A binder for this site has to cover aromatic and aliphatic side chains that lie among charged ones, so burying the nonpolar surface risks stranding a charge. The target is a DUF6876 domain-containing protein from Dyadobacter psychrotolerans.

Target sequence: MRTEKLTKADLAEFTGTEQWYRHPIVKSTLYTDGIKYVAETAGAYWLIDEIAFQQTHPLVKNEEFQVWTLNVDLEQSKAVLTCDDGNDRIIYTKQISYTDFPLEEIKIYVTDNVILLPSEY

The starting design is a 77-residue minibinder: KLSLEEYVKPELKRFIDMMNDFLDFFIFEIKEVLKSEEDDEEIEKLLKEIIKDAIAYFKRMLKEFIKRIKKYVKKNQ

This is the structural model for those sequences.
């Protein structure tokens, strides 16, 4: 059992970022202090990697503002990852067969090649 | 409480799924270099950089997978 568990309140405390971190493979993509915290606390670097890899997809990269949503079935440890254009038009969907991500939902924004939390926007 | 098989199989599927996404990205990068108008020497340099980054990322992913499996085994001793 983890000694610390990610909460929605933790996310809200990130109102901006002091540093930007470069994605190790998708070098044009950066992420914020808040995203680093999520990835480390929830063991969710796979989520950040997934979002970063999809930035080369024509439909995704052409959107200046992206809303990524992970919806988690905590009972079955399954999830659905979607990207929409900020106007509820879904442009990417992926079924996640297993995750121990601890929240039923997390939203992540991508704008200006930066992955960030809504509270940091 | 999950058995070892019940825990390892989903984690392995996760690892394989990420490797597939990485492979798609890697193929995209290679195609972009090969489409360039660079000479053979510059193309070789760019491909070596891509391969170096890919190897480093693969090693990191493998370490994380092993770490998650070790954590499960230790927790259930």

The site combines helical target residues (Trp46, Asp49, Glu50, Phe53, Thr56), a strand (Lys94 to Ile96) and loops (Ile25 to Lys27, Ser97 and Tyr98). The binder's first helix makes most of the contacts, assisted by the second. All structures and effects on binding here are computed, not measured. Each trial modifies the incumbent, the best design so far, and replacements are always in the binder.

The first trial pairs Arg14→Glu with Phe22→Tyr. Arg14 lies against target Trp46 and hydrogen-bonds to the Tyr98 backbone, while Phe22 meets target Ile25 and Phe53. The variant is predicted to bind more weakly than the incumbent. It finds no reliable placement, perhaps because of the reversed charge or a hydroxyl in a nonpolar patch.

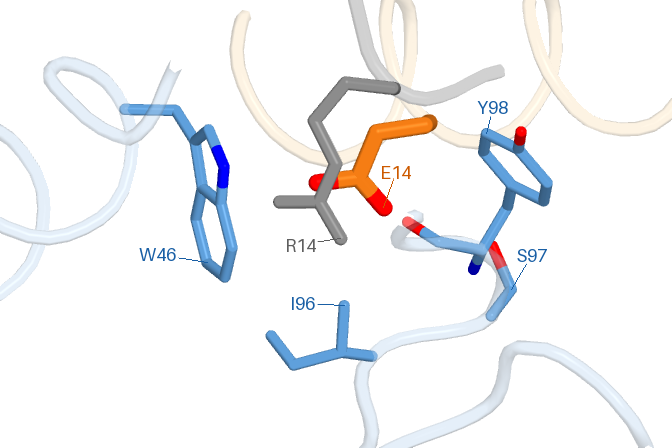
Arg14→Glu near target Trp46 and Tyr98, with the old side chain gray, the new one orange and target residues blue. These views use one predicted model apiece and draw its polar contacts as dashes; the discussion ignores those that don't recur across predictions.

Met18→Pro and Arg68→Leu alter a methionine touching target Trp46, Asp49 and Phe53 and an arginine paired with target Asp100. Should they be adopted, the target is expected to be held more weakly. The modelled arrangement becomes uncertain. Proline plausibly disrupts the first helix, though the lost salt bridge may also matter.

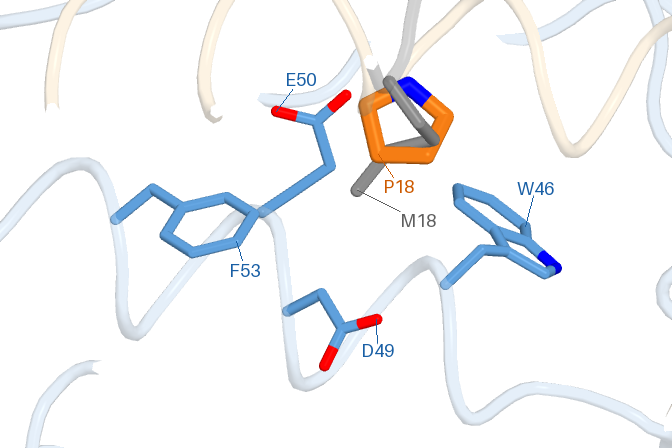
Met18→Pro beside target Trp46, Asp49, Glu50 and Phe53.

Arg60→Ala and Glu64→Arg concern the second helix, where Arg60 grazes target Pro24 and Glu64 has no lasting partner. Together they appear binding-neutral in the prediction and are not kept. Ala60 loses touch, while Arg64 reaches target Tyr45 and pairs with Asp49. Binder Glu11 also nears the like-charged target Asp100, possibly offsetting any gain.

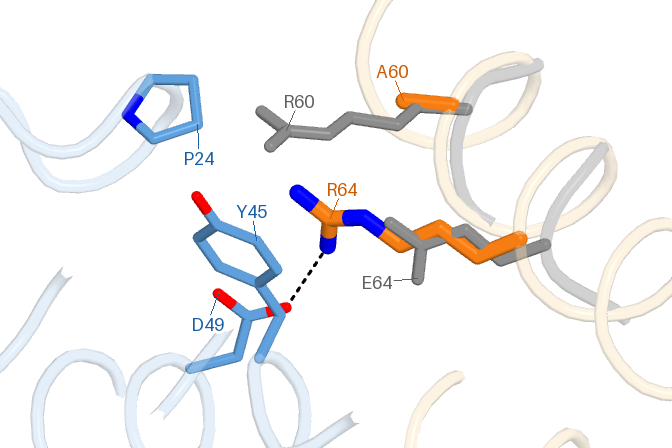
Glu64→Arg and Arg60→Ala with target Pro24, Tyr45 and Asp49.

Asp17→Glu lengthens a first-helix side chain that only brushes target Lys94. The predicted call is a large improvement, and this becomes the incumbent. Glu17 hydrogen-bonds to target Ser97, suggesting that the extra methylene brings the carboxylate within reach of the loop. Binder Arg14 trades target Trp46 for a salt bridge with Glu50, and Met18 leaves target Phe53.

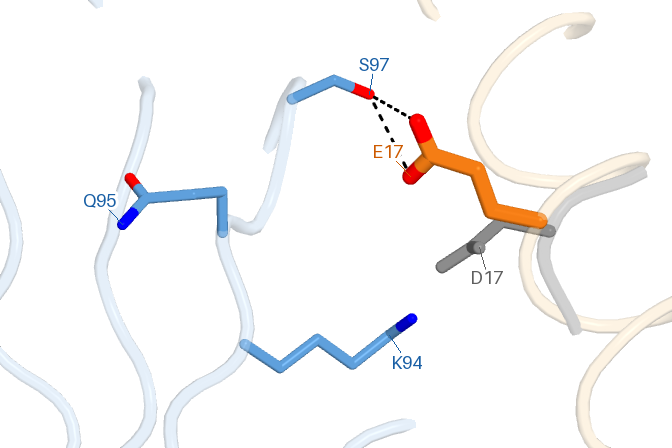
Asp17→Glu near target Lys94, Gln95 and Ser97.

Tyr7→Trp enlarges a first-helix ring in marginal contact with target Tyr98. This variant is predicted to be a far weaker binder than the incumbent. Trp7 remains just as marginal, and binder Glu11 gains a hydrogen bond to Tyr98, so the contacts do not explain the loss.

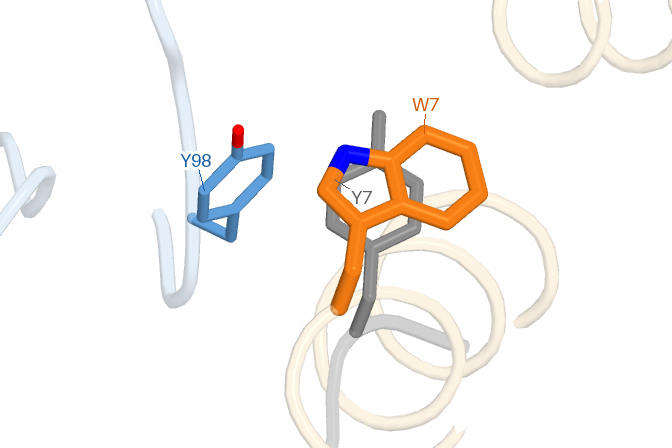
Tyr7→Trp beside target Tyr98.

Asp21→Asn comes with Arg60→Asn. Asp21 pairs with target Lys94 but sits near the like-charged Glu50, and Arg60 skims target Pro24 and Asp49. With both adopted, the modelled hold on the target is far weaker. No dependable complex emerges. The earlier tolerance of Ala60 casts some suspicion on Asn21, but neither asparagine is tested alone.

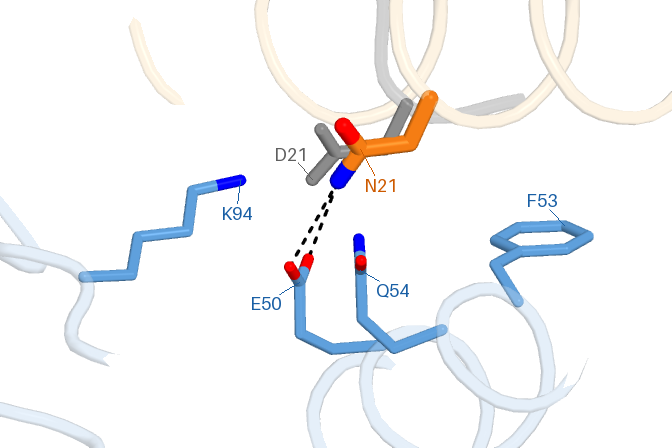
Asp21→Asn among target Glu50, Phe53, Gln54 and Lys94.

Arg14→Val and Tyr57→His involve both helices. Arg14 pairs with target Glu50 and lies along Ile96 and Tyr98; Tyr57 covers target Ile25, Asp49 and Phe53 and hydrogen-bonds to Asp49. Jointly they appear to disfavor predicted binding strongly. The binder's position is unresolved. Valine suits helices poorly and histidine lacks tyrosine's reach, so either could be responsible.

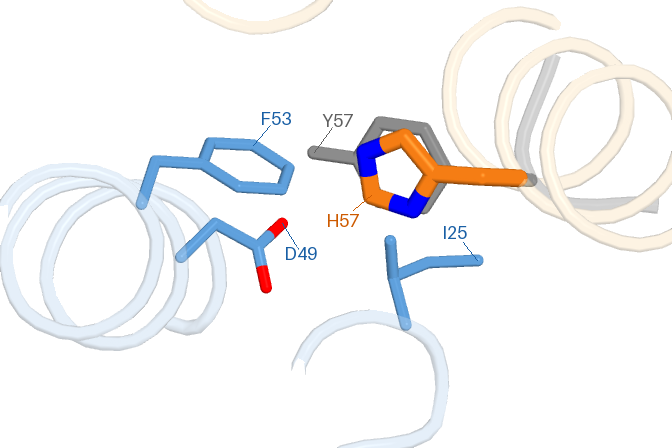
Tyr57→His beside target Ile25, Asp49 and Phe53.

Glu17→Arg reverses the charge of the residue bonded to target Ser97. Computed binding is greatly weakened relative to the incumbent. Arg17 rests on target Ile96 instead, binder Arg14 switches from target Glu50 to Asp100, and binder Glu11 and Lys13 lose their contacts with the Ser97–Tyr98 loop. That loop probably needs an acceptor here, which arginine cannot supply.

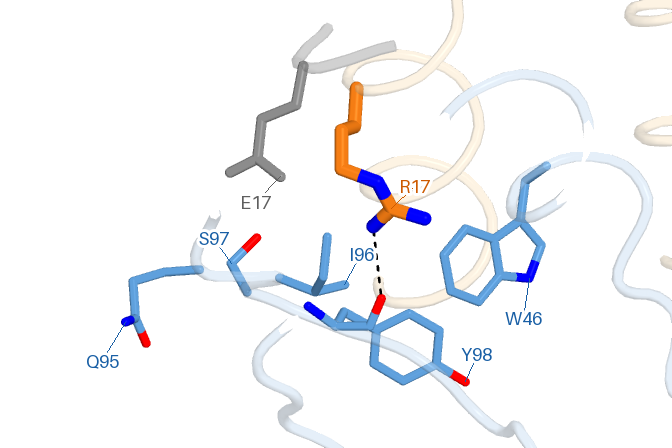
Glu17→Arg near target Gln95, Ile96, Ser97 and Tyr98.

Glu11→Arg and Asp21→Ser replace a glutamate lying against target Tyr98 and the aspartate between target Glu50 and Lys94. The variant is predicted to be a stronger binder and becomes the incumbent. Arg11 keeps the Tyr98 contact and adds a hydrogen bond. Ser21 bonds to both Glu50 and Lys94, as suits a hydroxyl that can donate and accept. Relief of repulsion may help, but the neutral Asn21 brought no gain in its pairing, and Arg11 may deserve the credit.

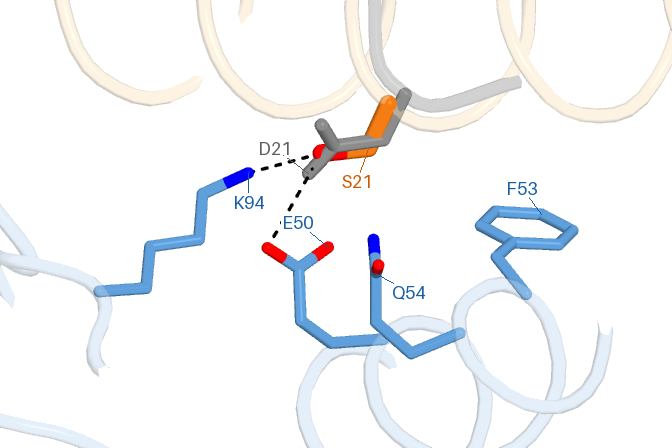
Asp21→Ser with target Glu50, Phe53, Gln54 and Lys94.

Lys13→Arg and Met61→Phe change a lysine resting on target Ser97 and a methionine at the fringe of target Asp49. If they are adopted, the target is expected to be held about equally tightly, so the incumbent stays. Arg13 only grazes Ser97 and Phe61 finds no consistent partner, suggesting that both positions are peripheral.

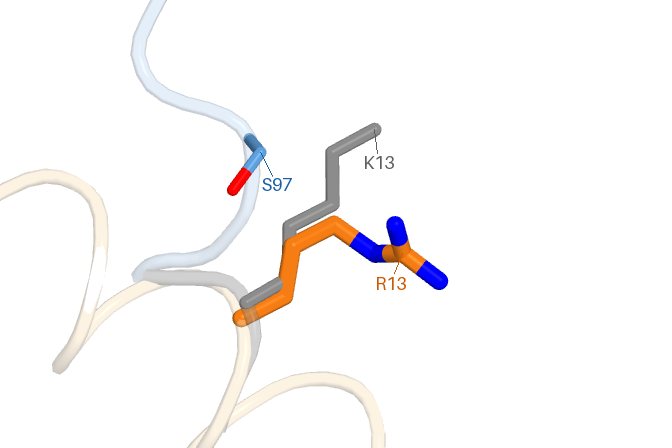
Lys13→Arg beside target Ser97.

Met18→Leu and Phe28→Tyr are conservative first-helix replacements; Met18 touches target Trp46 and Glu50, and Phe28 touches target Thr56. Taken together they appear to favor binding in the model, and both are carried forward. The partners are unchanged, so contacts alone do not explain the gain. Leucine's lower flexibility or tyrosine's hydroxyl could contribute.

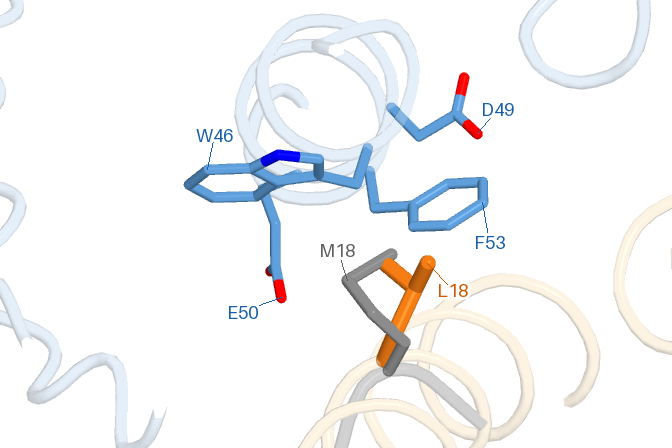
Met18→Leu with target Trp46, Asp49, Glu50 and Phe53.

Arg14→Lys and Glu17→Tyr alter the arginine spanning target Glu50, Ile96 and Tyr98 and the glutamate bonded to the side chain and backbone of target Ser97. Here the prediction is weakened binding. Lys14 meets Trp46 and Tyr98 and bonds to the loop, but has no salt bridge. Tyr17 lies against target Lys94 and bonds to it through the backbone. These contacts may be a poor exchange for the carboxylate's hold on Ser97.

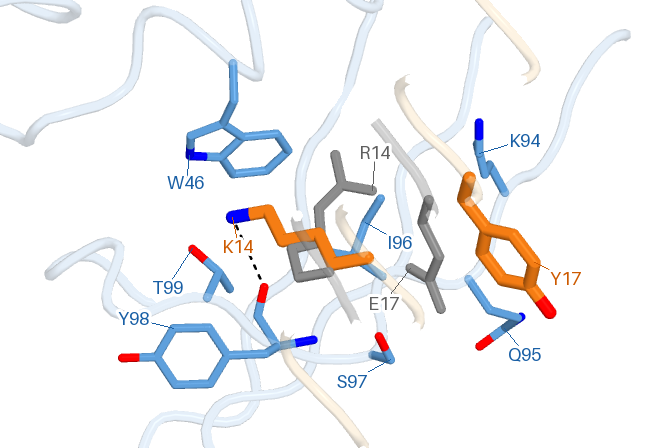
Arg14→Lys and Glu17→Tyr near target Trp46, Lys94, Ser97 and Tyr98.

Arg14→Asn and Phe22→His revisit that arginine and the ring covering target Ile25 and Phe53. This variant is computed to bind far more weakly than the incumbent. Asn14 bonds to target Ser97 and the Tyr98 backbone. His22 keeps Phe53 but exchanges Ile25 for a hydrogen bond to Glu50, which binder Leu18 and Ser21 no longer reach. A polar ring may unsettle the nonpolar center, although Asn14 could share the blame.

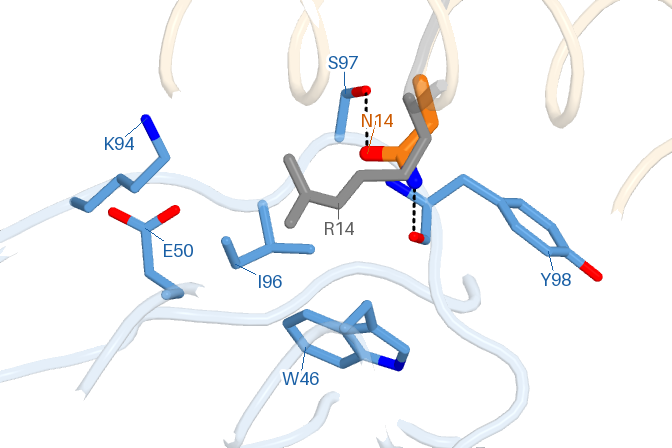
Arg14→Asn with target Trp46, Glu50, Ser97 and Tyr98.

Pro10→Ala and Ser21→Met replace a proline touching target Tyr98 and the serine bridging target Glu50 and Lys94. Should they be adopted, the predicted hold is about the same, and the incumbent stands. Ala10 retains Tyr98, and Met21 lies across target Glu50, Phe53 and Gln54. Added packing seems to balance lost hydrogen bonds, including those from binder Arg11 to Tyr98 and Glu17 to Ser97.

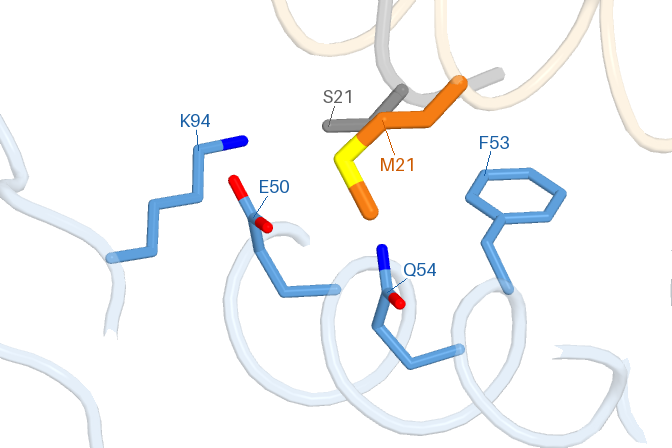
Ser21→Met among target Glu50, Phe53, Gln54 and Lys94.

Leu18→Phe enlarges the residue facing target Trp46 and Glu50. On its own it appears to disfavor binding in the prediction. Phe18 additionally reaches target Asp49 and Phe53, but binder Phe22 loses target Ile25. The ring may be too bulky, gaining contacts at its neighbor's expense.

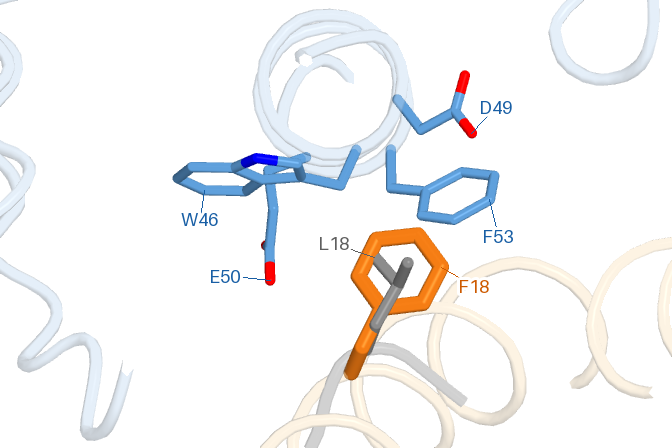
Leu18→Phe with target Trp46, Asp49, Glu50 and Phe53.

Lys13→Arg returns alone, at the lysine lying against target Ser97. Predicted binding is essentially unchanged, and the replacement is not kept. Arg13 again makes only glancing contact, so this position seems indifferent between the two cations.

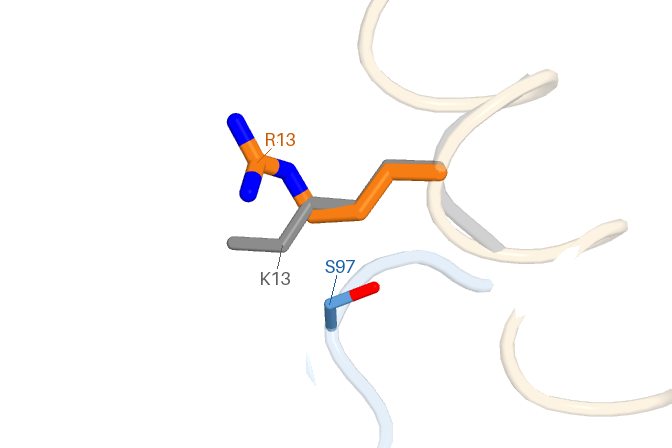
Lys13→Arg next to target Ser97.

Arg14→Ala and Arg68→Asp remove the arginine contacting target Glu50, Ile96 and Tyr98 and another that by now has no stable partner. The variant is predicted to be a stronger binder and becomes the incumbent. Ala14 touches only Tyr98, and Asp68 stays free. Binder Pro10 and Lys13 lose their loop contacts, but Glu17 settles against target Lys94 and Ser97 and gains a backbone hydrogen bond to Lys94. A small, helix-favoring residue may allow this closer fit, though Asp68 cannot be ruled out as the cause.

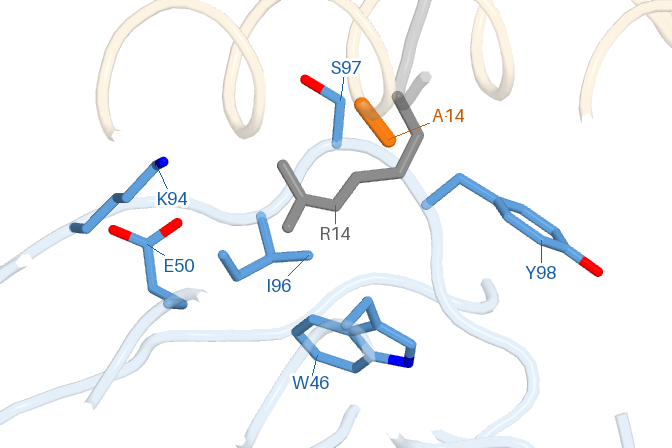
Arg14→Ala near target Glu50, Lys94, Ile96, Ser97 and Tyr98.

Glu17→Lys and Leu18→Ala change the glutamate engaging target Lys94 and Ser97 and the leucine now touching target Trp46, Glu50 and Phe53. With these adopted, the target is expected to be held far more weakly. Lys17 keeps Lys94 and bonds to the target's Gln95 backbone but loses Ser97. Ala18 merely skims Lys94, and binder Phe22 leaves target Ile25. Losing the acceptor and the nonpolar bulk could each be costly.

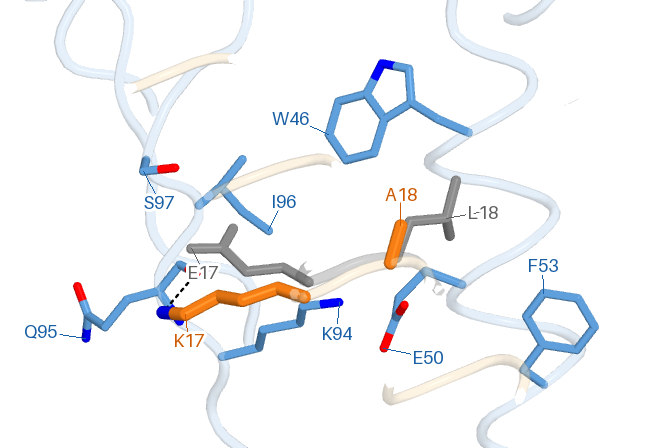
Glu17→Lys and Leu18→Ala with target Trp46, Phe53, Lys94 and Ser97.

Glu32→Gln and Lys70→Leu affect one residue in each helix, neither in sustained contact with the target. The pair appears binding-neutral in the model and is not kept. Both new residues stay clear of the interface, which probably explains the result, although binder Phe26 takes over target Ile25 from Phe22.

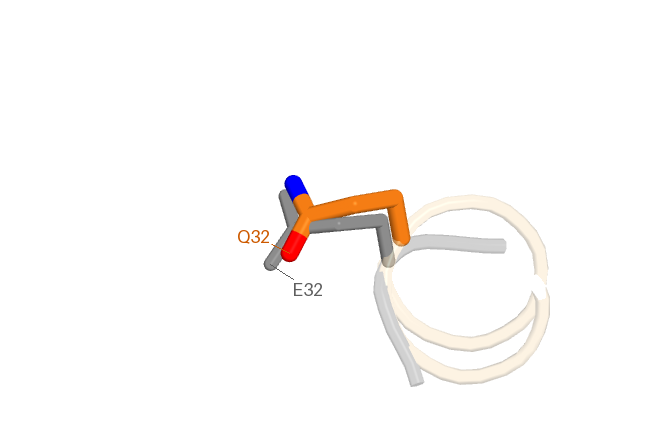
Glu32→Gln, with no target residue close enough to be drawn.

The best design carries Glu11→Arg, Arg14→Ala, Asp17→Glu, Met18→Leu, Asp21→Ser, Phe28→Tyr and Arg68→Asp. Its interface is modelled with confidence, and it is predicted to bind far better than the start.

Final sequence: KLSLEEYVKPRLKAFIELMNSFLDFFIYEIKEVLKSEEDDEEIEKLLKEIIKDAIAYFKRMLKEFIKDIKKYVKKNQ

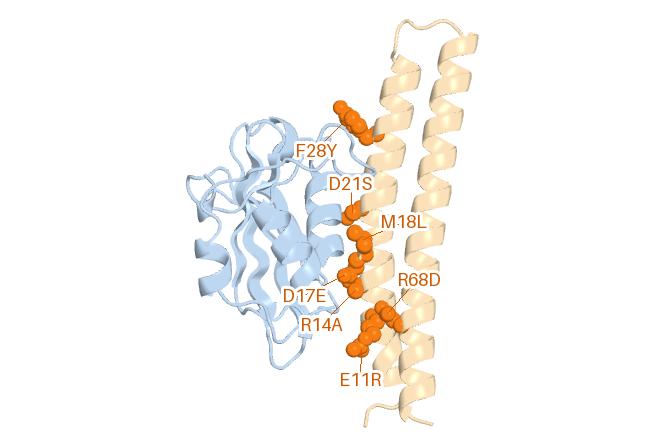
The whole final complex, with the target pale blue, the binder pale orange and side chains that differ from the start as orange spheres.

The predictions favor a nonpolar center with well-placed polar groups around it. The clearest preference is glutamate at binder position 17, long enough to accept hydrogen bonds from target Ser97. Position 18 suits a medium nonpolar residue, such as leucine, against target Trp46, Glu50 and Phe53. Binder Phe22, Phe25 and Tyr57 cover target Ile25 and Phe53, with Tyr57 also bonding to Asp49, and binder Asp53 pairs with target Lys27. Phe25 and Asp53 were never varied.

Gains made in pairs support, less directly, Arg11 and a small Ala14 at target Tyr98, Ser21 bonding to target Glu50, Gln54 and Lys94, and Tyr28, which in the final model touches target Thr56 and bonds to Lys61. The predictions argue against arginine at 17, phenylalanine at 18 and tryptophan at 7, each tested alone. Paired trials also caution against lysine or tyrosine at 17, proline or alanine at 18, more polar rings at 22 and histidine at 57.